# Editing a minibinder against a KaiC-like domain-containing protein

The target is a KaiC-like domain-containing protein from the Asgard group, possibly a single domain of it.

Target sequence: MHLNELVINTGGLYVPNWKAIFEDLKTSEQTFTVYLRYMQKDTLAKIINVRVFEVHDDYVKLENPSGFGILAYEDVLYLVIPKM

Starting minibinder sequence: MEEELKEIAKLLAEVIAEKEGLPVDVSKAKVIVHEDDGLLFVIFAFDGGKSIIVVFNEDSVTVIVDMGKDGQKVEVYEEAKEAAEAYKKLLSQ

Backbone model:
């Protein structure tokens, strides 16, 4: 009961509003890293050093120095936004 | 230190699985530990592409539930830091 009560009081599971998050990152022109829900050789796939180019209802277009890419929100696991 | 974080992650995953009624047994999961860029990912992998992932960041602890093919979305339980600190306190001497 004790430890379970601590976890219960911190909230519950939810699906992040990725569209809103990427819209904010576009507006702030922030660079970030995205971890994806794919594994390669026991490591999570990631996209590093990207910025938001376009935000759409179920995907985002990202850019980095090498080019552009499309990322469906369903493939996003975790975001890291560097403190700058 | 990594061993302590793995134990904390297991406790968090078990409590979340129980609380949310997830059809998984964390004690039988394949455990994958992935450290990258100052983050520690502790991944509990189950049959059917399901997983629970606990992410330790410097300032946060996040529990992520990925139900694989049965779910279109990854669900997260942010703000697990207080629970992780409580578990750490219980595990330490």
């Amino acid at each position: 009961m004790h430890l379970n009560e601590l976890v219960i009081n911190t909230g519950g599971l939810y699906v992040p509003n990725w569209k809103a998050i990427f819209e904010d990152l576009k507006t702030s022109e922030q660079t970030f890293t995205v971890y994806l829900r794919y594994m390669q050789k026991d490591t999570l796939a990631k996209i590093i050093n990207v910025r938001v180019f376009e935000v759409h209802d179920d995907y985002v277009k990202l850019e980095n120095p090498s080019g552009f890419g499309i990322l469906a929100y369903e493939d996003v696991l975790y975001l890291v936004i560097p403190k700058m | 230190m990594e061993e302590e974080l793995k134990e904390i992650a297991k406790l968090l995953a078990e409590v979340i699985a129980e609380k949310e009624g997830l059809p998984v047994d964390v004690s039988k999961a394949k455990v994958i530990v992935h450290e990258d860029d100052g983050l520690l990912f502790v991944i509990f992998a189950f049959d059917g592409g399901k997983s629970i992932i606990v992410v330790f960041n410097e300032d946060s602890v996040t529990v992520i539930v990925d139900m694989g093919k049965d779910g279109q979305k990854v669900e997260v339980y942010e703000e697990a830091k207080e629970a992780a600190e409580a578990y750490k306190k219980l595990l330490s001497q």

Every structure and outcome here is a computational prediction, untested by experiment.

## Asparagine in place of Val55, glutamine in place of Glu78

Problem: With the starting design as parent, what do these edits to binder strand 3 and a loop do?

Solution: The candidate is predicted to bind far worse, with no reliable binding pose. In the parent, Val55 packs against target Tyr78, and Glu78 touches and hydrogen-bonds to target Tyr14. Polar asparagine may suit an aromatic neighbour poorly, though either edit could be responsible.

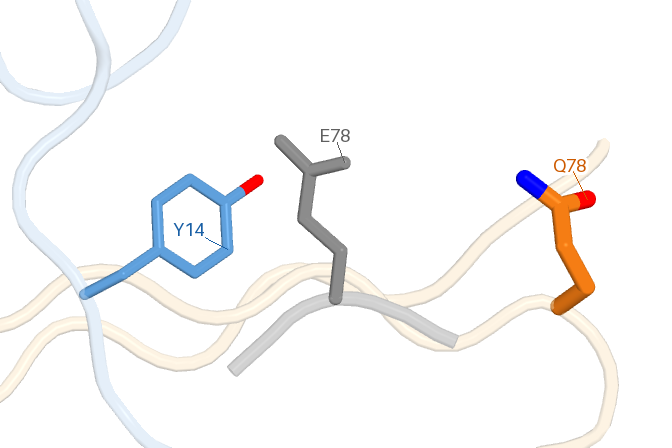
Glutamine in place of Glu78 beside target Tyr14, with the variant laid onto the parent's pose (old side chain gray, new orange, target blue). Only one of the repeated predictions is pictured each time, with dashes for its possible hydrogen bonds; some don't hold up in repeat predictions, and the text doesn't count them.

## Phenylalanine in place of Ile64, lysine in place of Glu78

Problem: How do these edits to binder strand 4 and a loop fare?

Solution: Predicted binding is much weaker, and the model cannot place the binder confidently. The parent's Ile64 sits against target Leu77 and Tyr78, where a rigid ring may not fit. Lysine also reverses the charge of a residue that hydrogen-bonds to target Tyr14.

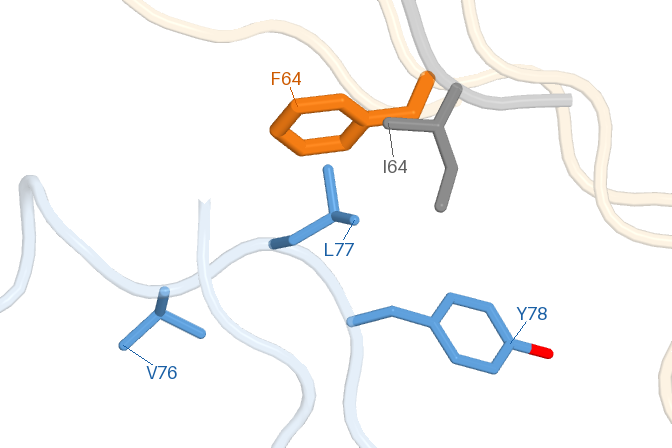
Phenylalanine in place of Ile64, with target Val76, Leu77 and Tyr78.

## Threonine in place of Lys30, leucine in place of Ile32

Problem: What follows from this pair in the binder's first strand?

Solution: It is expected to hurt. Lys30's salt bridge to target Asp42 disappears, as does Ile32's packing on target Met39 and Asp42. Threonine lacks lysine's reach and charge, and leucine branches differently from isoleucine. The binder shifts, and a new hydrogen bond from its Gln72 to the backbone of target Val76 evidently cannot compensate.

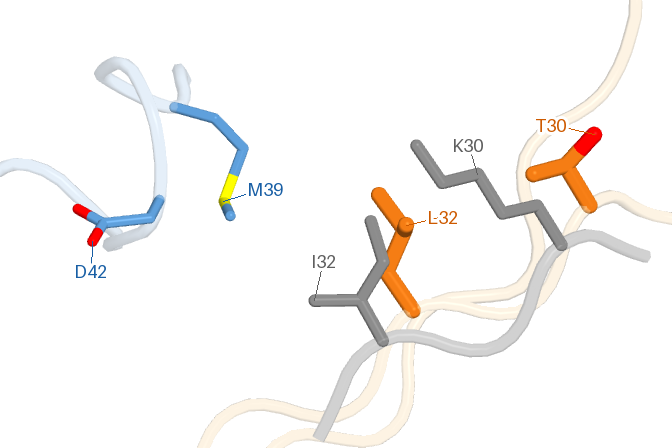
Threonine in place of Lys30 and leucine in place of Ile32, with target Met39 and Asp42.

## Alanine in place of Lys73, threonine in place of Val76

Problem: Do these edits to binder strand 5 help or hurt?

Solution: They are predicted to be deleterious. Short alanine loses Lys73's contact with target Val15. Binder Val76 has a backbone hydrogen bond to target Tyr14 and packs on that residue and Pro16, whereas threonine only grazes Tyr14. Binder His34 also leaves target Leu44.

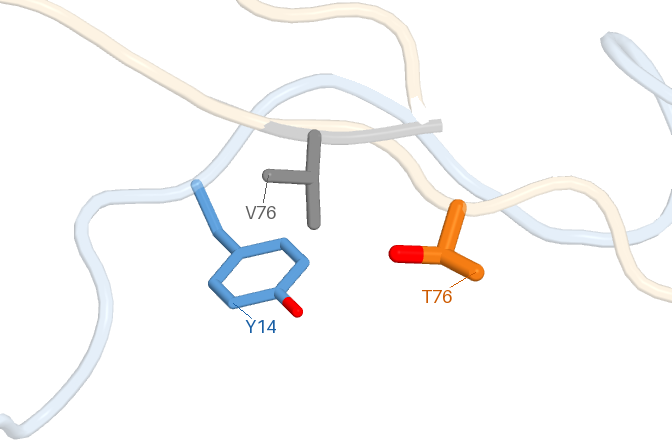
Threonine in place of Val76 near target Tyr14, with the parent laid onto the new pose.

## Tyrosine in place of Lys73, isoleucine in place of Glu75

Problem: What happens with these less polar residues in binder strand 5?

Solution: The candidate is predicted to bind worse. The old pair covers target Leu13, Tyr14 and Val15, but both replacements settle on Leu13 alone. That narrower coverage may outweigh a new salt bridge between binder Asp37 and target Lys46.

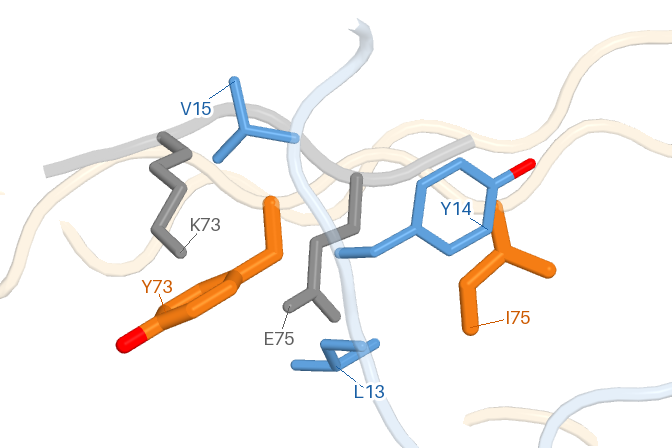
Tyrosine in place of Lys73 and isoleucine in place of Glu75, with target Leu13, Tyr14 and Val15 and the parent laid onto the new pose.

## Leucine in place of Lys19, valine in place of Gly68

Problem: How do these edits to binder helix 1 and a loop compare with the parent?

Solution: They are predicted to be neutral. Lys19's packing on target Ile8 goes, along with Gly68's faint contact with target Arg37. The pose moves, bringing binder Ile16 onto target Leu13 and binder Val74 onto target Tyr14, which may offset the losses. The parent stays.

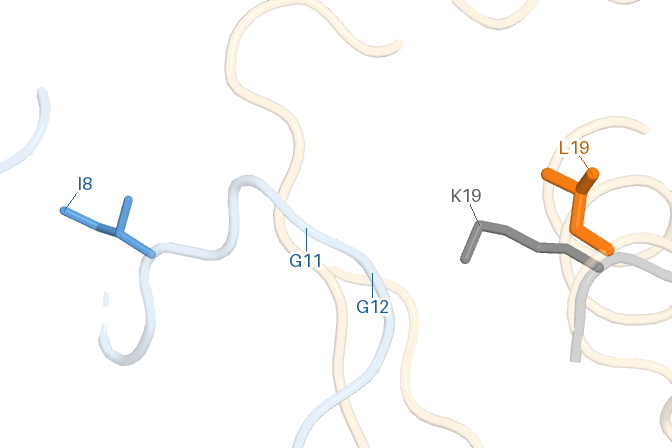
Leucine in place of Lys19, with target Ile8, Gly11 and Gly12.

## Serine in place of Glu20, isoleucine in place of Tyr77

Problem: What comes of smaller side chains in binder helix 1 and strand 5?

Solution: Predicted binding is weaker. Serine hardly reaches target Leu13, where Glu20 rests. Tyr77 brushes target Val7, Ile8 and Thr10 through Leu13, while isoleucine holds no lasting contact. Light contacts may add up, since the candidate falls behind even though binder Gln72 gains a hydrogen bond to target Val76's backbone and binder Glu75 reaches target Thr10.

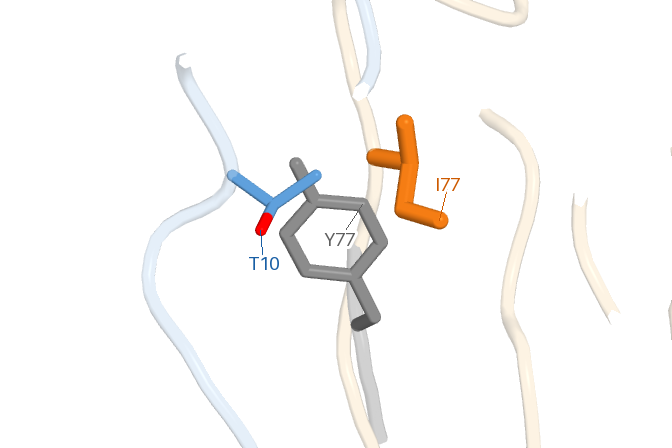
Isoleucine in place of Tyr77 near target Thr10, with the parent laid onto the new pose.

## Alanine in place of Leu39, asparagine in place of Gly68

Problem: How does the binder respond to these edits in strand 2 and a loop?

Solution: They are predicted to be strongly deleterious, leaving its position uncertain. The parent's Leu39 packs against target Tyr35 and Tyr78, and alanine would leave that space unfilled. This is the likelier cause, since Gly68 only skims target Arg37 and a candidate with valine there holds level.

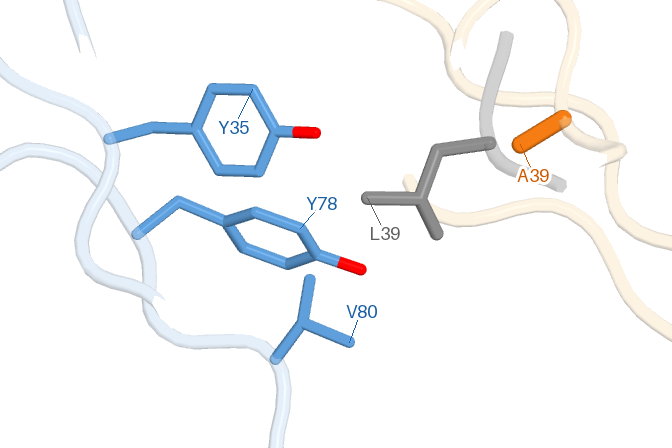
Alanine in place of Leu39, with target Tyr35, Tyr78 and Val80.

## Isoleucine in place of Phe41, tryptophan in place of Asp59

Problem: What is the effect of these edits to binder strand 2 and a loop?

Solution: The candidate is predicted to bind much worse, and no convincing complex emerges. Phe41 offers a broad ring to target Tyr35 and Leu44, which isoleucine may be unable to mimic. Tryptophan, meanwhile, cannot reproduce Asp59's salt bridge with target Lys83.

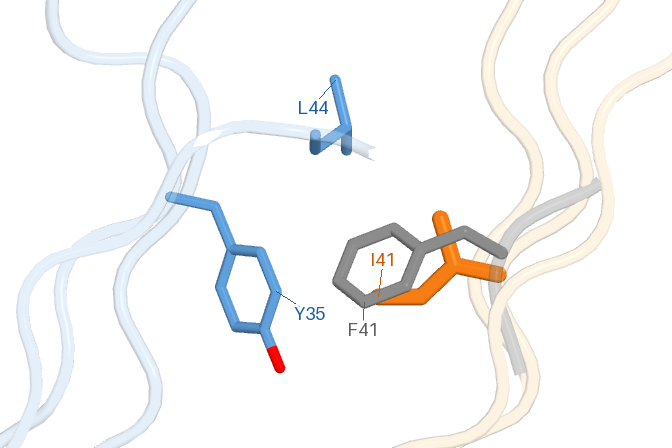
Isoleucine in place of Phe41, with target Tyr35 and Leu44.

## Phenylalanine in place of Glu75, threonine in place of Val76

Problem: How do these neighbouring edits in binder strand 5 fare?

Solution: They are expected to hurt. Position 75 leaves target Leu13, Tyr14 and Val15 for target Arg37 and Glu74. Thr76 packs on target Leu13 but lacks valine's backbone bond to target Tyr14, as in the earlier threonine candidate. Binder Val65 and Lys73 lose their contacts too, suggesting a displaced strand, although binder Asp37 gains its salt bridge to target Lys46.

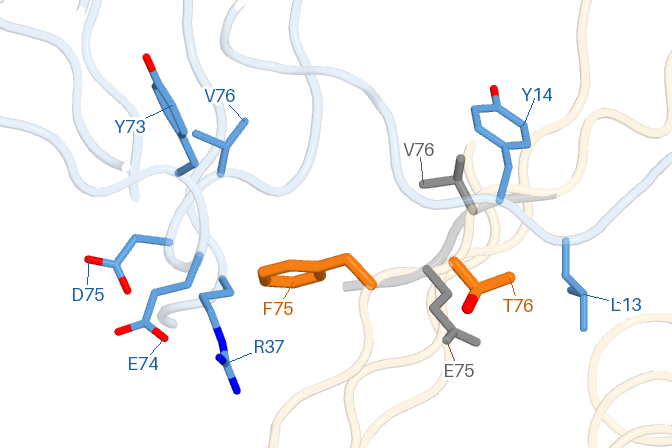
Phenylalanine in place of Glu75 and threonine in place of Val76, with target residues including Leu13, Tyr14, Arg37 and Glu74.

## Alanine in place of Asp66, tryptophan in place of Tyr87

Problem: What do these edits to binder strand 4 and helix 2 do?

Solution: Predicted binding is far weaker, without a dependable pose. Alanine removes the charge behind Asp66's salt bridge to target Arg37. Tryptophan enlarges a ring that rests on target Leu3 and may crowd it. Their effects cannot be separated.

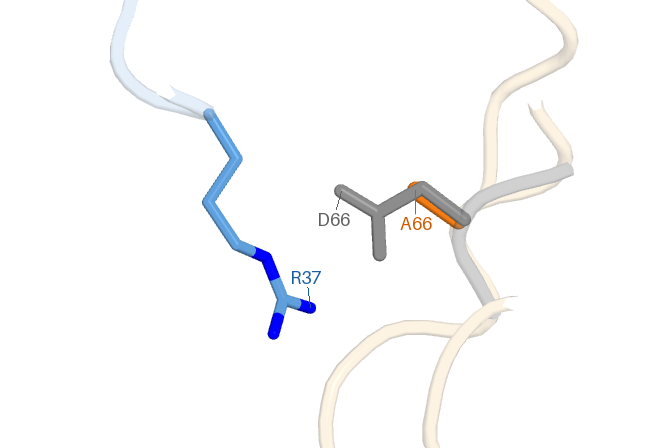
Alanine in place of Asp66 beside target Arg37, with the variant laid onto the parent's pose.

## Alanine in place of Val15, histidine in place of Phe41

Problem: Does this pair in binder helix 1 and strand 2 help or hurt?

Solution: It is expected to hurt badly, and the docking becomes unreliable. Alanine trims a side chain that packs on target Asn4 and Val7. Histidine offers target Tyr35 and Leu44 a smaller, more polar ring. Both replacements of Phe41 point to a need for a large nonpolar ring, though neither is tested alone.

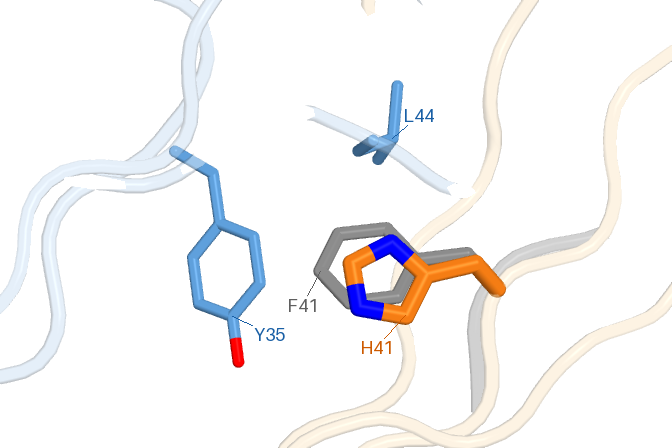
Histidine in place of Phe41, with target Tyr35 and Leu44 and the variant laid onto the parent's pose.

## Tyrosine in place of Val74, tryptophan in place of Glu75

Problem: What do two aromatic residues bring to binder strand 5?

Solution: The candidate is predicted to bind worse. Position 74 leaves target Arg37, bonds backbone to backbone with target Tyr14, packs on target Tyr14, Pro16 and Leu77, and hydrogen-bonds to the backbone of target Val76 and Leu77. However, Trp75 covers only target Gly12 and Leu13, while binder Glu20 and Val65 lose target Leu13 and binder Lys73 loses target Val15. Those losses may outweigh the gains.

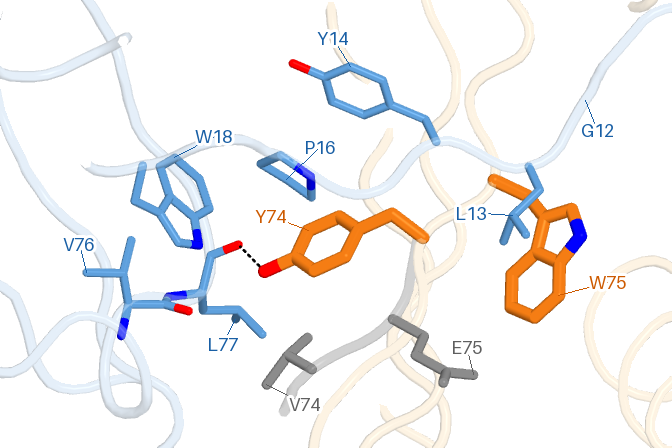
Tyrosine in place of Val74 and tryptophan in place of Glu75, with target Gly12, Leu13, Tyr14, Pro16 and Leu77 and the parent laid onto the new pose.

## Tyrosine in place of His34, tryptophan in place of Leu90

Problem: How do larger side chains fare in binder strand 1 and helix 2?

Solution: Predicted binding is essentially unchanged, so the parent stays. Tyrosine keeps histidine's packing on target Thr43 and Leu44 and adds a hydrogen bond to Leu44's backbone. Binder Gln72 gains one to target Val76's backbone, and position 90 has no lasting contact either way. The contacts do not explain why the extra bonds bring no benefit.

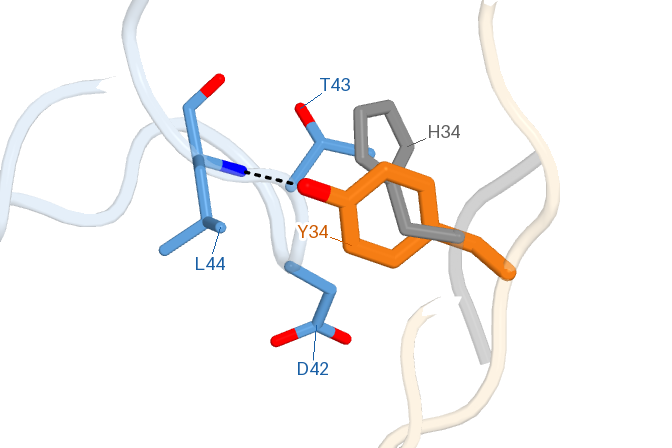
Tyrosine in place of His34, with target Asp42, Thr43 and Leu44.

## Proline in place of Gln72, glutamine in place of Val74

Problem: What follows from these edits to binder strand 5 and the loop before it?

Solution: The candidate is predicted to bind better and becomes the parent. Gln72 only brushes target Arg37 and Glu74, whereas proline packs on target Arg37 and Leu77. Position 74 leaves target Arg37 to pack on target Tyr14 and Pro16, with a backbone hydrogen bond to Tyr14.

Binder Asp70 gains a backbone hydrogen bond to target Arg37, and binder Asp37 engages target Tyr35 and Lys46. Binder His34 loses target Leu44, and binder Leu39 loses target Tyr35. Tyrosine at 74 makes the same backbone bond in a poorer candidate, so that bond is not enough. Proline may help by stiffening the loop, but neither edit is isolated.

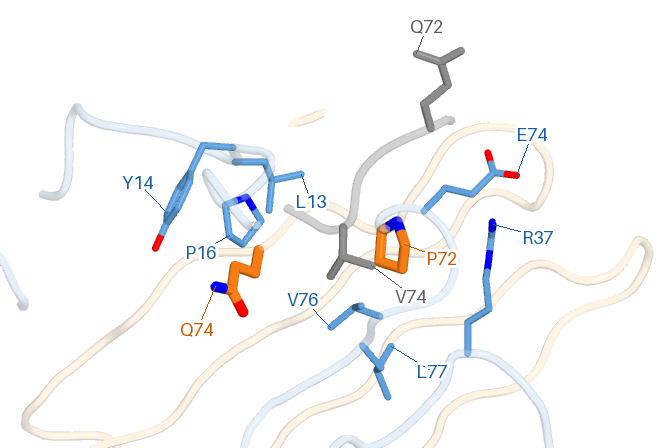
Proline in place of Gln72 and glutamine in place of Val74, with target Tyr14, Pro16, Arg37 and Leu77 and the previous parent laid onto the new pose.

## Serine in place of Met1, asparagine in place of Ser60

Problem: Added to the parent carrying Pro72 and Gln74, what do these edits to the binder's N-terminus and a loop do?

Solution: They are predicted to be beneficial and are carried forward. Neither position holds a stable target contact before or after. Binder Ile16 gains packing on target Leu13, but the contacts do not reveal how the edits produce the improvement.

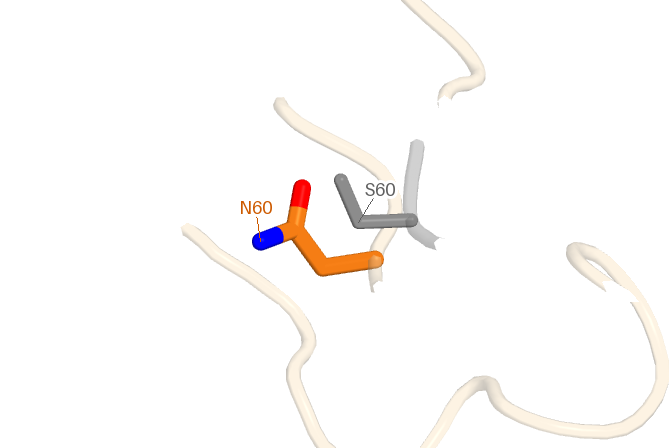
Asparagine in place of Ser60, with no target residue close enough to draw.

## Glutamate in place of His34, serine in place of Glu79

Problem: How do these edits to binder strand 1 and a loop compare with the updated parent?

Solution: They are predicted to be neutral and are not kept. Glutamate preserves the packing on target Thr43 and, like tyrosine, hydrogen-bonds to target Leu44's backbone. Serine gives up Glu79's faint contacts with target Glu5 and Leu6, and binder Asp37 loses its salt bridge to target Lys46. Gain and losses may cancel.

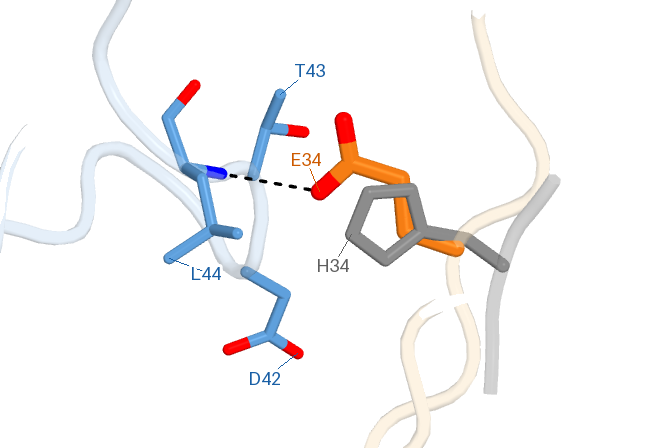
Glutamate in place of His34, with target Asp42, Thr43 and Leu44.

## What this target wants from a binder

The best design carries Ser1, Asn60, Pro72 and Gln74. It is predicted to bind far better than the starting design, with a confidently modelled interface.

Final sequence: SEEELKEIAKLLAEVIAEKEGLPVDVSKAKVIVHEDDGLLFVIFAFDGGKSIIVVFNEDNVTVIVDMGKDGPKQEVYEEAKEAAEAYKKLLSQ

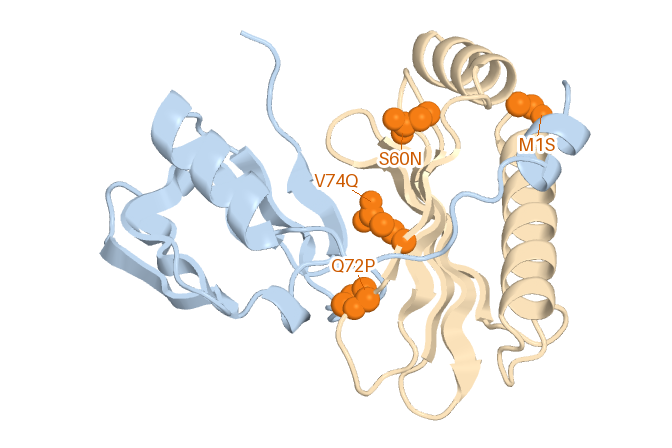
The final complex, with the target pale blue, the binder pale orange and side chains that differ from the start as orange spheres.

Because the edits come in pairs, preferences at single positions are inferences. The predictions favor a nonpolar sheet face: binder Leu39, Val55 and Ile64 against target Tyr78, with Ile64 also on target Leu77, and Phe41's ring against target Tyr35 and Leu44. Shrinking, enlarging or adding polarity to these side chains accompanies large predicted losses.

Around that face, they favor complementary charges: binder Lys30 with target Asp42, binder Asp66 with target Arg37, binder Asp36 and Asp37 with target Lys46, and an acidic residue near target Lys83, supplied by binder Glu58 in the final design.

Along the target's Gly12 to Pro16 loop, they favor backbone pairing with Tyr14 and the long polar side chains of binder Lys73, Gln74 and Glu75, preceded by Pro72 against target Arg37 and Leu77. They disfavor bulky hydrophobic residues at binder position 75 and threonine at 76. Binder position 34 appears tolerant, accepting histidine, tyrosine or glutamate with little predicted difference.